Client: This site mixes greasy helical side chains with charged groups and exposed backbone. How does a nanobody cover the hydrophobic parts while satisfying the polar ones? The target is an RNA polymerase sigma factor 70 region 4 type 2 domain-containing protein from Caulobacteraceae.

Target sequence: MHISTENLELGGEEPSSERVLIVREDLSNLLLALEDMPPRRREILLLNRLDGLSYSQLAVRYGVTVSAIEKQMMKAIAHIHTRMGSHSDRTKS

Starting nanobody: QVQLQESGGGLVQAGGSLRLSCTTSGFTFRLYGFSWFRQAPGEEREFVGAIFARDGTTYYADSVKGRFTISRDNAKNTFYLQMNSLKTEDTAVYYCAAAVLFFGPTKDPGEWDYWGQGTQVTVSS

Predicted starting complex, target first:
């Protein structure tokens, strides 16, 4: 049985209500963190993570050093980590 | 306090199989993409494959495509590298890595956010 266990073959199965709630909450927290981020930092993060621009390409695009891009990415990642509640007090299995 | 820890490395004969695990903690697992890299002595760290955060799409280096499979288990905060048909050139230290919001391929080790400490895989002829 476990008819609803099927992540085995297709993406056609509907997630359980419990999983849907967890995903929606995590997505909401992520969107809030992104909105709270300075616009240029957010743009750099998203161009790297969604559009696949390398740090070198971003450096050229913004007229800065690769080191400057690295710093913006470090700040973006730290911001998400802090805002997403990635600390150990979260109850999870 | 983000931690990634590889396990499952060891010695295996050519043609054999091995499964590596990467157990993670300290972040929201499903919002991260994950990858495996490897490094042979005297060489640069080489991309092996990745699994995307959003949809679980996998992507592999040409040298391992068809032989290696990446999977993830969100309930266990763990992802895996199943290595089949191993060759002596697969001998390396294997590292797992994670990146928040990873939706596209990046083969550059410098663009991954967190790293494990590595596990040795040795394939004997």
């Amino acid at each position: 049985m476990h008819i609803s266990t099927e992540n085995l073959e297709l993406g056609g199965e509907e997630p359980s209500s419990e999983r849907v709630l967890i995903v929606r909450e995590d997505l909401s927290n992520l969107l809030l963190a992104l909105e709270d981020m300075p616009p240029r930092r957010r743009e750099i993060l998203l161009l790297n993570r969604l559009d696949g621009l390398s740090y070198s390409q971003l450096a050229v695009r913004y007229g800065v050093t690769v080191s400057a891009i690295e710093k913006q990415m470090m700040k973006a990642i730290a911001h998400i980590h802090t805002r997403m509640g990635s600390h150990s007090d979260r109850t999870k299995s | 306090q983000v931690q990634l820890q590889e396990s499952g490395g060891g010695l295996v004969q050519a043609g054999g199989s091995l499964r590596l695990s990467c157990t993670t903690s300290g972040f929201t697992f499903r919002l991260y993409g994950f990858s495996w890299f490897r490094q042979a002595p005297g060489e640069e760290r080489e991309f092996v494959g990745a699994i995307f955060a959003r949809d679980g799409t996998t992507y592999y280096a040409d040298s391992v495509k068809g032989r290696f499979t990446i999977s993830r288990d969100n309930a266990k905060n763990t992802f895996y590298l199943q290595m089949n048909s191993l060759k002596t050139e697969d001998t390396a230290v294997y590292y797992c890595a994670a990146a928040v919001l990873f939706f596209g391929p990046t083969k550059d080790p410098g663009e991954w956010d967190y790293w494990g400490q590595g596990t040795q895989v040795t394939v004997s002829s």

Consultant: We can compare replacements, each made on the best design so far, the template. All structures and changes in binding here are predicted, not measured. Numbering runs sequentially along each chain, without an antibody scheme.

Client: The first round is Val100→Ile + Phe103→His, in the binder's CDR3. Both old residues hydrogen-bond through their backbones to target Arg49; the valine also rests against target Ile80, the phenylalanine against Leu50.

Consultant: The pair ranks about level, so the template stays. Isoleucine keeps valine's contacts, while histidine retains Leu50 but loses the backbone bond. The pose shifts and binder Tyr114 meets target Ile77, perhaps compensating.

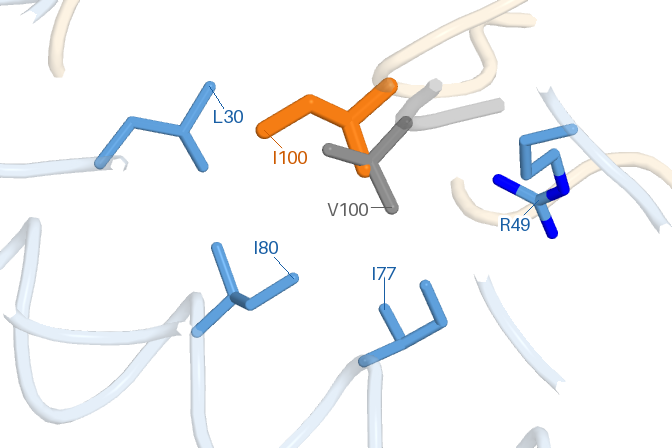
Val100→Ile, with the old side chain gray, the new one orange, and target Leu30, Arg49, Ile77 and Ile80 blue. Only one of the repeated predictions is pictured each time, with dashes for its possible hydrogen bonds; the text counts only contacts that most of the models share.

Client: What about Glu111→Val in CDR3? The glutamate hydrogen-bonds to target Asn48 and the backbone of Tyr55, and lies against that tyrosine.

Consultant: This is predicted to diminish binding. No reliable pose emerges, but valine's side chain cannot form those hydrogen bonds, a likely cost.

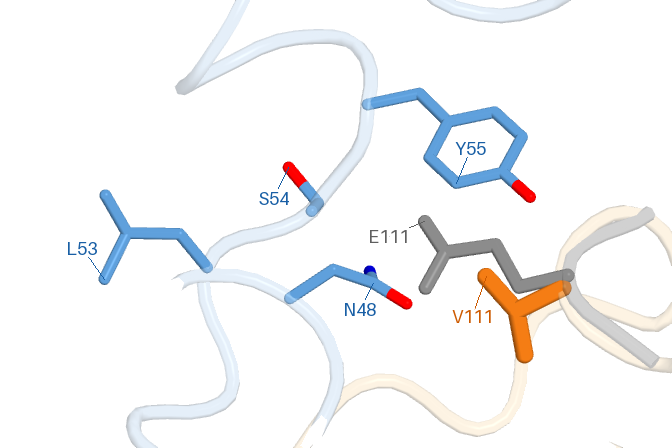
Glu111→Val overlaid on the template's pose, near target Asn48 and Tyr55.

Client: And Val100→Pro, where valine touches target Ile80 and its backbone bonds to Arg49?

Consultant: It ranks lower. Its placement is uncertain; proline restricts the backbone and lacks an amide hydrogen, so it may distort the loop.

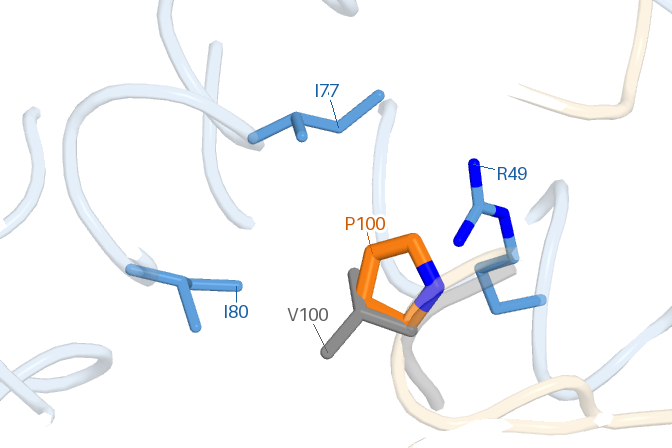
Val100→Pro overlaid on the template's pose, near target Arg49, Ile77 and Ile80.

Client: How does Thr28→Asn + Leu101→Lys fare? The CDR1 threonine contacts target Asp26, and the CDR3 leucine contacts target Leu30 and Arg49.

Consultant: The variant is expected to be a weaker binder. It has no dependable pose. A charge in hydrophobic surroundings could be costly, though the two replacements cannot be judged separately.

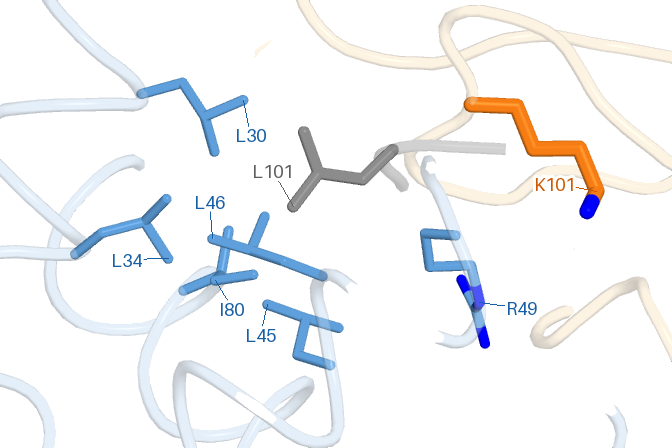
Leu101→Lys among target Leu30, Leu34, Leu45, Leu46 and Arg49.

Client: Take Leu101→Trp + Gly104→Tyr, both in CDR3. The leucine lies against target Leu30 and Arg49, while the glycine only grazes Arg49.

Consultant: Together they are computed to be unfavorable. The model cannot place this variant confidently. Two large rings may crowd the loop, but either alone could be responsible.

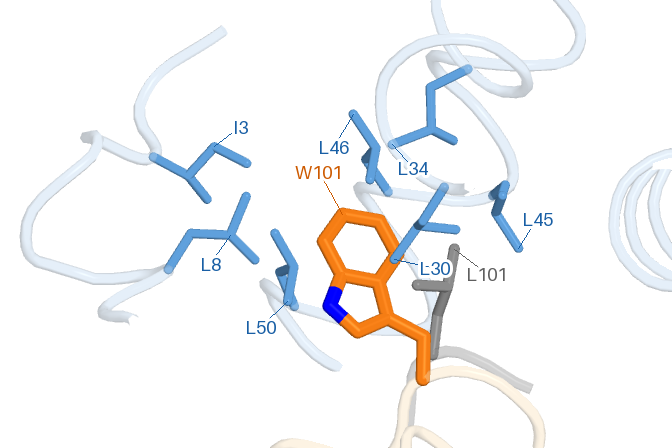
Leu101→Trp among target Leu8, Leu30, Leu46 and Leu50.

Client: What does Gly104→Asn do, starting from that same faint contact with target Arg49?

Consultant: It is predicted to boost binding and enters the template. Asparagine hydrogen-bonds to the backbones of target Arg49 and Leu50 and touches Gly52, while a shift brings binder Tyr114 onto target Ile77. Its small amide plausibly suits this exposed backbone.

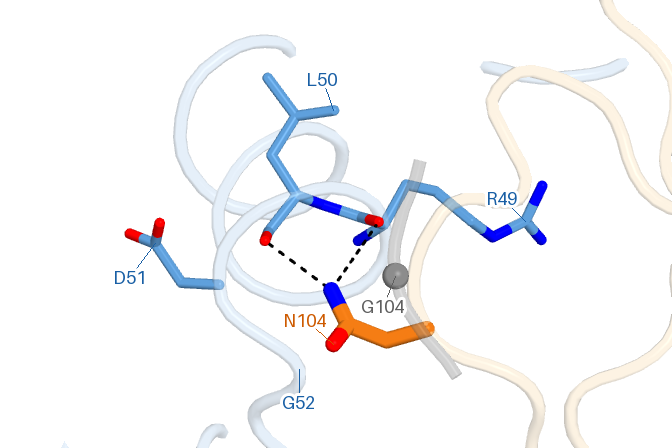
Gly104→Asn beside target Arg49, Leu50, Asp51 and Gly52.

Client: Consider Val100→Phe, with valine again touching target Ile80 and bonding to Arg49.

Consultant: That is less likely to bind, by the model. The ring adds target Leu30 and Ile77, but the pose moves: binder Leu31 trades target Leu30 for Met84, and binder Phe103 loses its backbone bond to Arg49. The bulk seems to displace its neighbors.

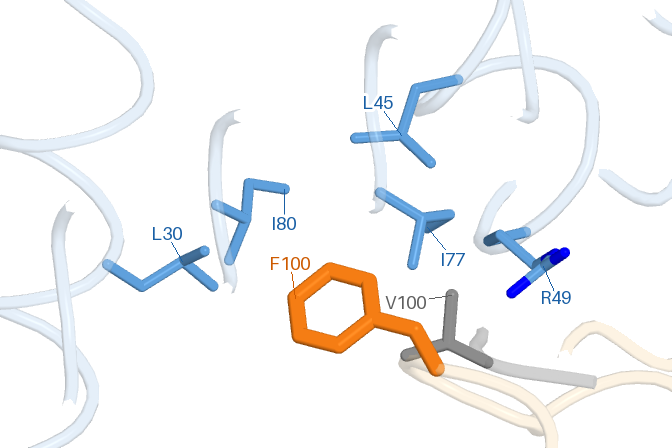
Val100→Phe with target Leu30, Arg49, Ile77 and Ile80.

Client: And Leu101→Gly? In this template the leucine touches target Leu30, Leu34 and Arg49.

Consultant: The expected result is a far weaker binder. No trustworthy pose remains. Removing the side chain probably uncovers a hydrophobic patch and loosens the loop.

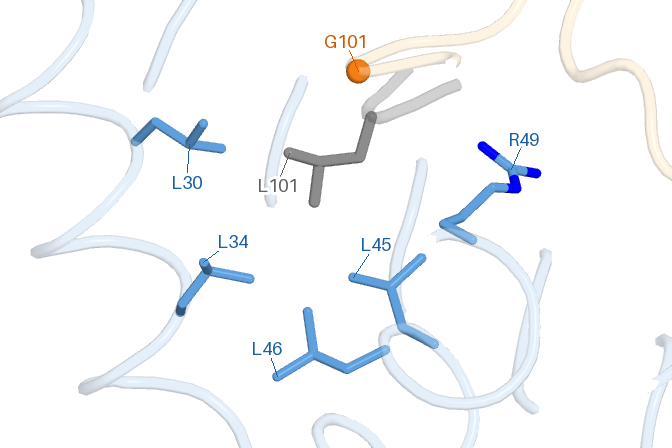
Leu101→Gly overlaid on the template's pose, near target Leu30, Leu34 and Arg49.

Client: This round is Phe102→Arg in CDR3, where the ring merely brushes target Arg49.

Consultant: It ranks far higher and is carried forward. Arginine hydrogen-bonds to target Asn48, and in the shifted pose binder Phe103 reaches target Leu8. The polar contact apparently outweighs having the positive charge of Arg49 nearby.

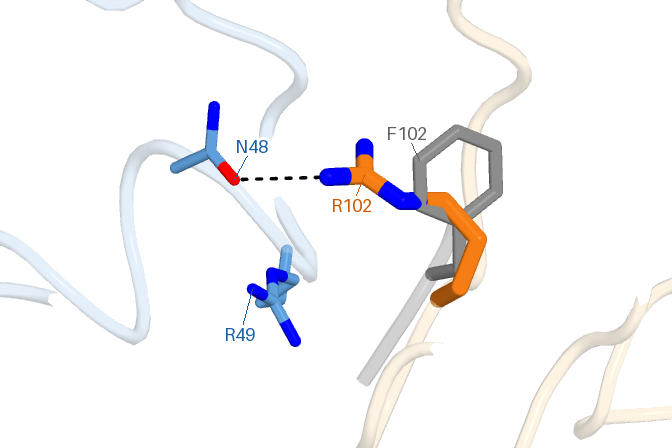
Phe102→Arg beside target Asn48 and Arg49.

Client: Then Arg102→Leu? The arginine bonds to target Asn48 but sits near the like charge of Arg49.

Consultant: Leucine is computed to be unfavorable, so arginine stays. The new side chain only skims Arg49, and the Asn48 bond and Phe103's contact with target Leu8 disappear as the pose moves. With phenylalanine and leucine both behind arginine, this position seems to prefer a long hydrogen-bond donor.

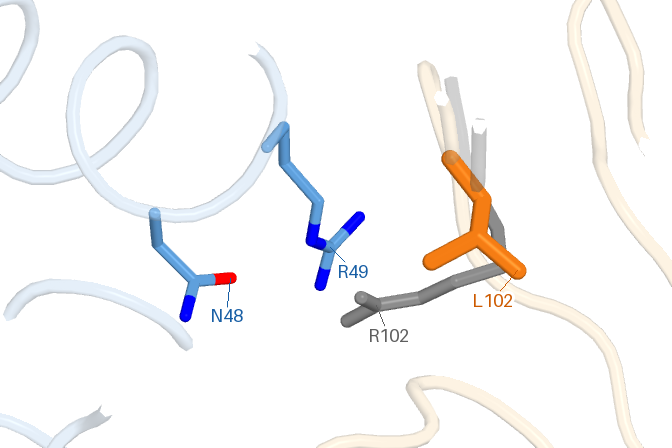
Arg102→Leu beside target Asn48 and Arg49.

Client: What of Gly110→Arg in CDR3? The glycine hardly reaches target Tyr55.

Consultant: This is expected to be a stronger binder and becomes the template. Arg110 forms a salt bridge with target Glu70, and its backbone bonds to Tyr55. Binder Arg102 adds a bond to target Asn48's backbone, although Phe103 leaves target Leu8. Charge pairing is a likely source of the gain.

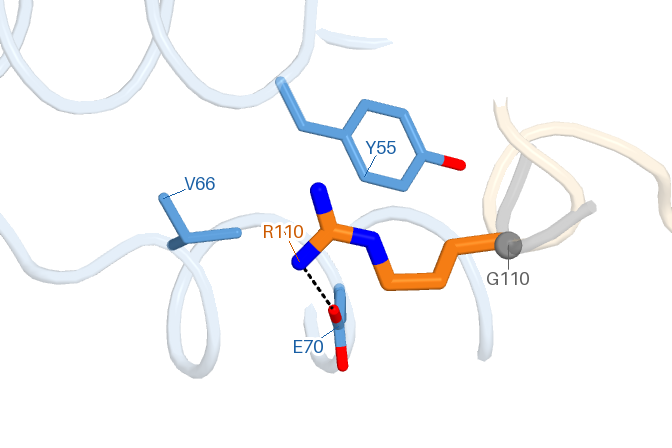
Gly110→Arg with target Tyr55, Val66 and Glu70.

Client: How about Phe52→Ser + Asn104→Gly? The CDR2 phenylalanine has no consistent target contact, and the asparagine now only grazes the target from Asn48 to Gly52.

Consultant: The pair is more likely to bind, by the model, and both are kept. Serine makes no lasting contact and glycine just brushes Arg49, but binder Leu101 gains target Leu50 and Phe103 regains target Leu8. Asparagine's earlier bonds had already faded, perhaps making it dispensable. Contacts at the replaced positions don't explain the gain, and neither replacement can take sole credit.

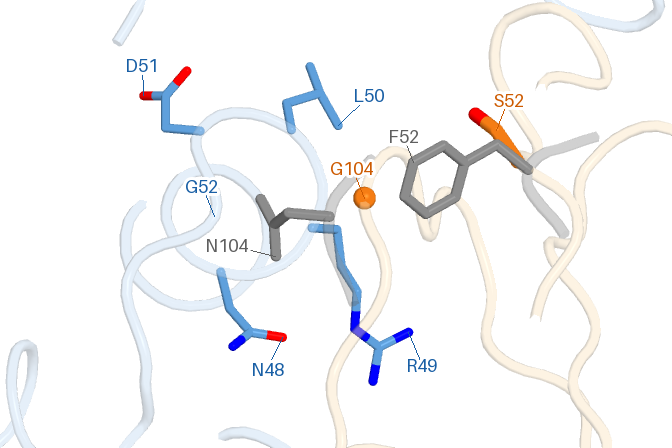
Phe52→Ser + Asn104→Gly, with target Asn48 through Gly52.

Client: Suppose Val100→Lys, at the position touching target Ile80 and bonding to Arg49.

Consultant: That is predicted to diminish binding sharply. Lysine keeps both contacts, but the pose shifts, and binder Leu31, Leu101 and Phe103 lose target Leu30, Arg49 and Leu8, respectively. A long, positive side chain probably fits poorly in a greasy spot beside an arginine.

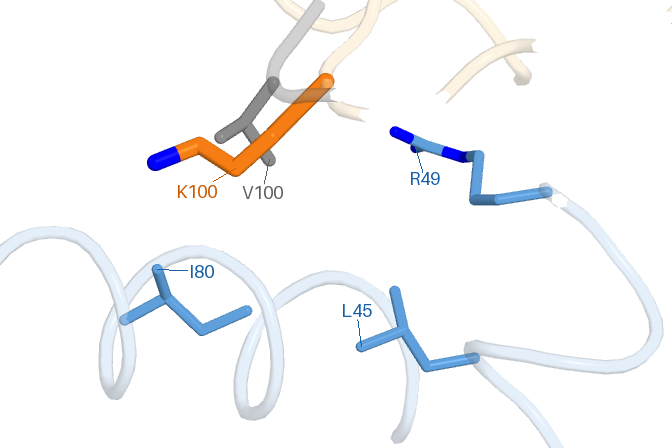
Val100→Lys with target Leu45, Arg49 and Ile80.

Client: In CDR2, what does Arg54→Gly do? The arginine lies against target Glu9 and forms a salt bridge with it.

Consultant: The variant ranks lower. Glycine has no stable contact, and in the altered pose binder Phe103 loses target Leu8 and its backbone bond to Arg49. The salt bridge may help hold the whole nanobody in position.

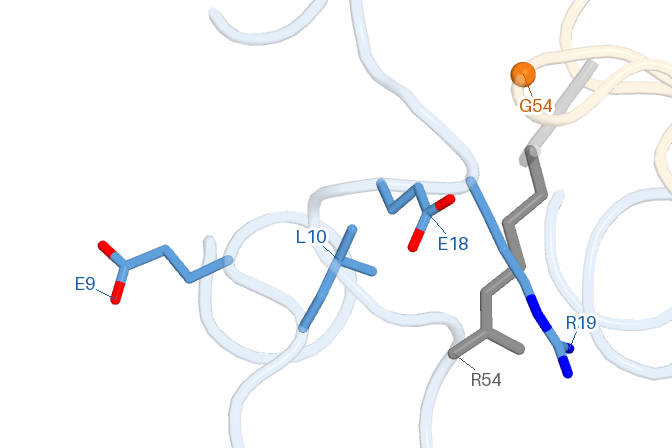
Arg54→Gly near target Glu9, Leu10, Glu18 and Arg19.

Client: And Leu101→Ile? The leucine now contacts target Leu8, Leu30, Arg49 and Leu50.

Consultant: Predicted binding is essentially unchanged, and the template keeps leucine. Isoleucine holds only Arg49 and Leu50, suggesting that similar size and hydrophobicity matter more than each individual contact.

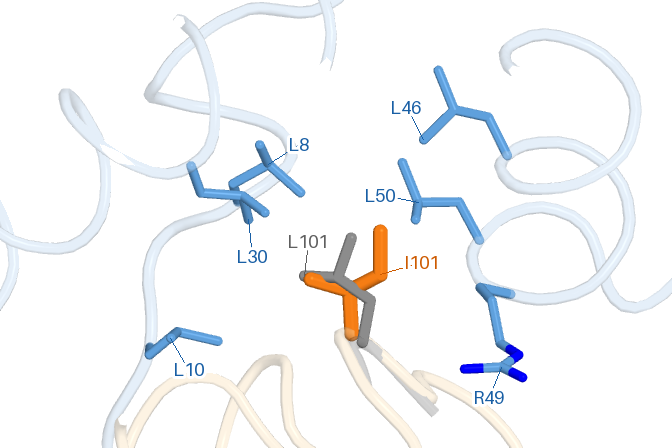
Leu101→Ile among target Leu8, Leu30, Arg49 and Leu50.

Client: What happens with Gly56→Gln, at a CDR2 position with no regular target contact?

Consultant: It is computed to be about neutral and is not kept. Glutamine just skims target Gly11 and Gly12, probably too lightly to matter.

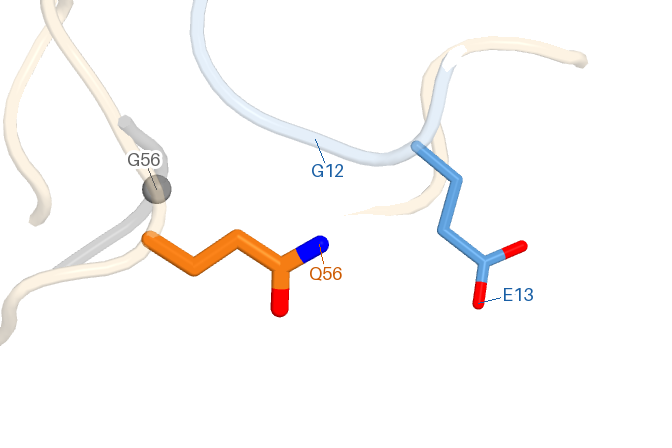
Gly56→Gln near target Gly12 and Glu13.

Client: How does Val100→Tyr compare, given valine's contact with target Ile80 and backbone bond to Arg49?

Consultant: A weaker binder is expected. Like phenylalanine, tyrosine adds target Leu30 and Ile77 while moving the pose. Binder Leu31 loses target Leu30, Leu101 loses target Arg49, and Arg110 loses its bond to target Tyr55. Again, a ring appears to gain contacts at its neighbors' expense.

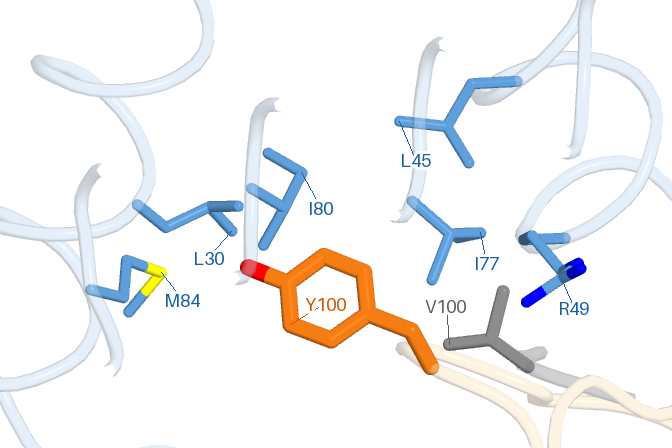
Val100→Tyr with target Leu30, Arg49, Ile77 and Ile80.

Client: Which design ranks highest overall?

Consultant: The one carrying Phe52→Ser + Phe102→Arg + Gly110→Arg, with position 104 back at glycine. It is expected to be a far stronger binder than the start, and its interface is predicted with confidence.

Its sequence: QVQLQESGGGLVQAGGSLRLSCTTSGFTFRLYGFSWFRQAPGEEREFVGAISARDGTTYYADSVKGRFTISRDNAKNTFYLQMNSLKTEDTAVYYCAAAVLRFGPTKDPREWDYWGQGTQVTVSS

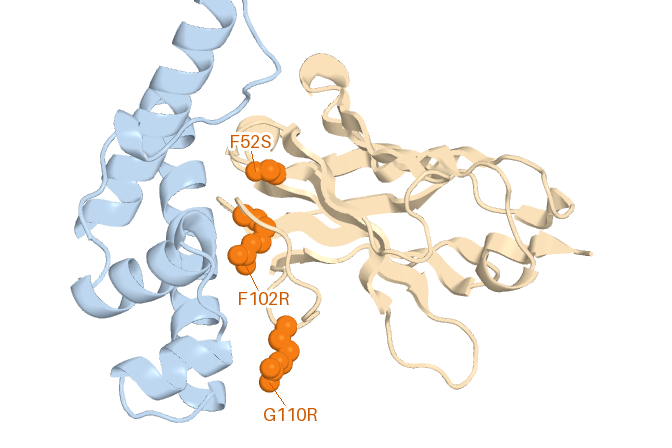
The whole final complex, with the target pale blue, the binder pale orange and side chains that differ from the start as orange spheres.

Client: So what does this target want from a binder?

Consultant: The predictions favor a CDR3 built around target Arg49, which takes backbone bonds from binder Val100 and Phe103 and a salt bridge from Asp113. The hydrophobic surface suits modest aliphatic side chains: valine, or perhaps isoleucine, at 100 against target Ile80, and leucine or isoleucine at 101 among the target's leucines.

Around that core, they favor long polar side chains with specific partners: binder Arg102 for target Asn48, Arg110 for target Glu70, Glu111 for target Asn48 and Tyr55, and Arg54 for target Glu9.

They disfavor aromatic rings, proline or lysine at 100, glycine at 101, and stripping the polar groups from 54, 102 or 111. Lysine and tryptophan at 101 are suspect too, though each appears only in a pair. Extra contacts at one position need to be weighed against what the rest of the interface loses.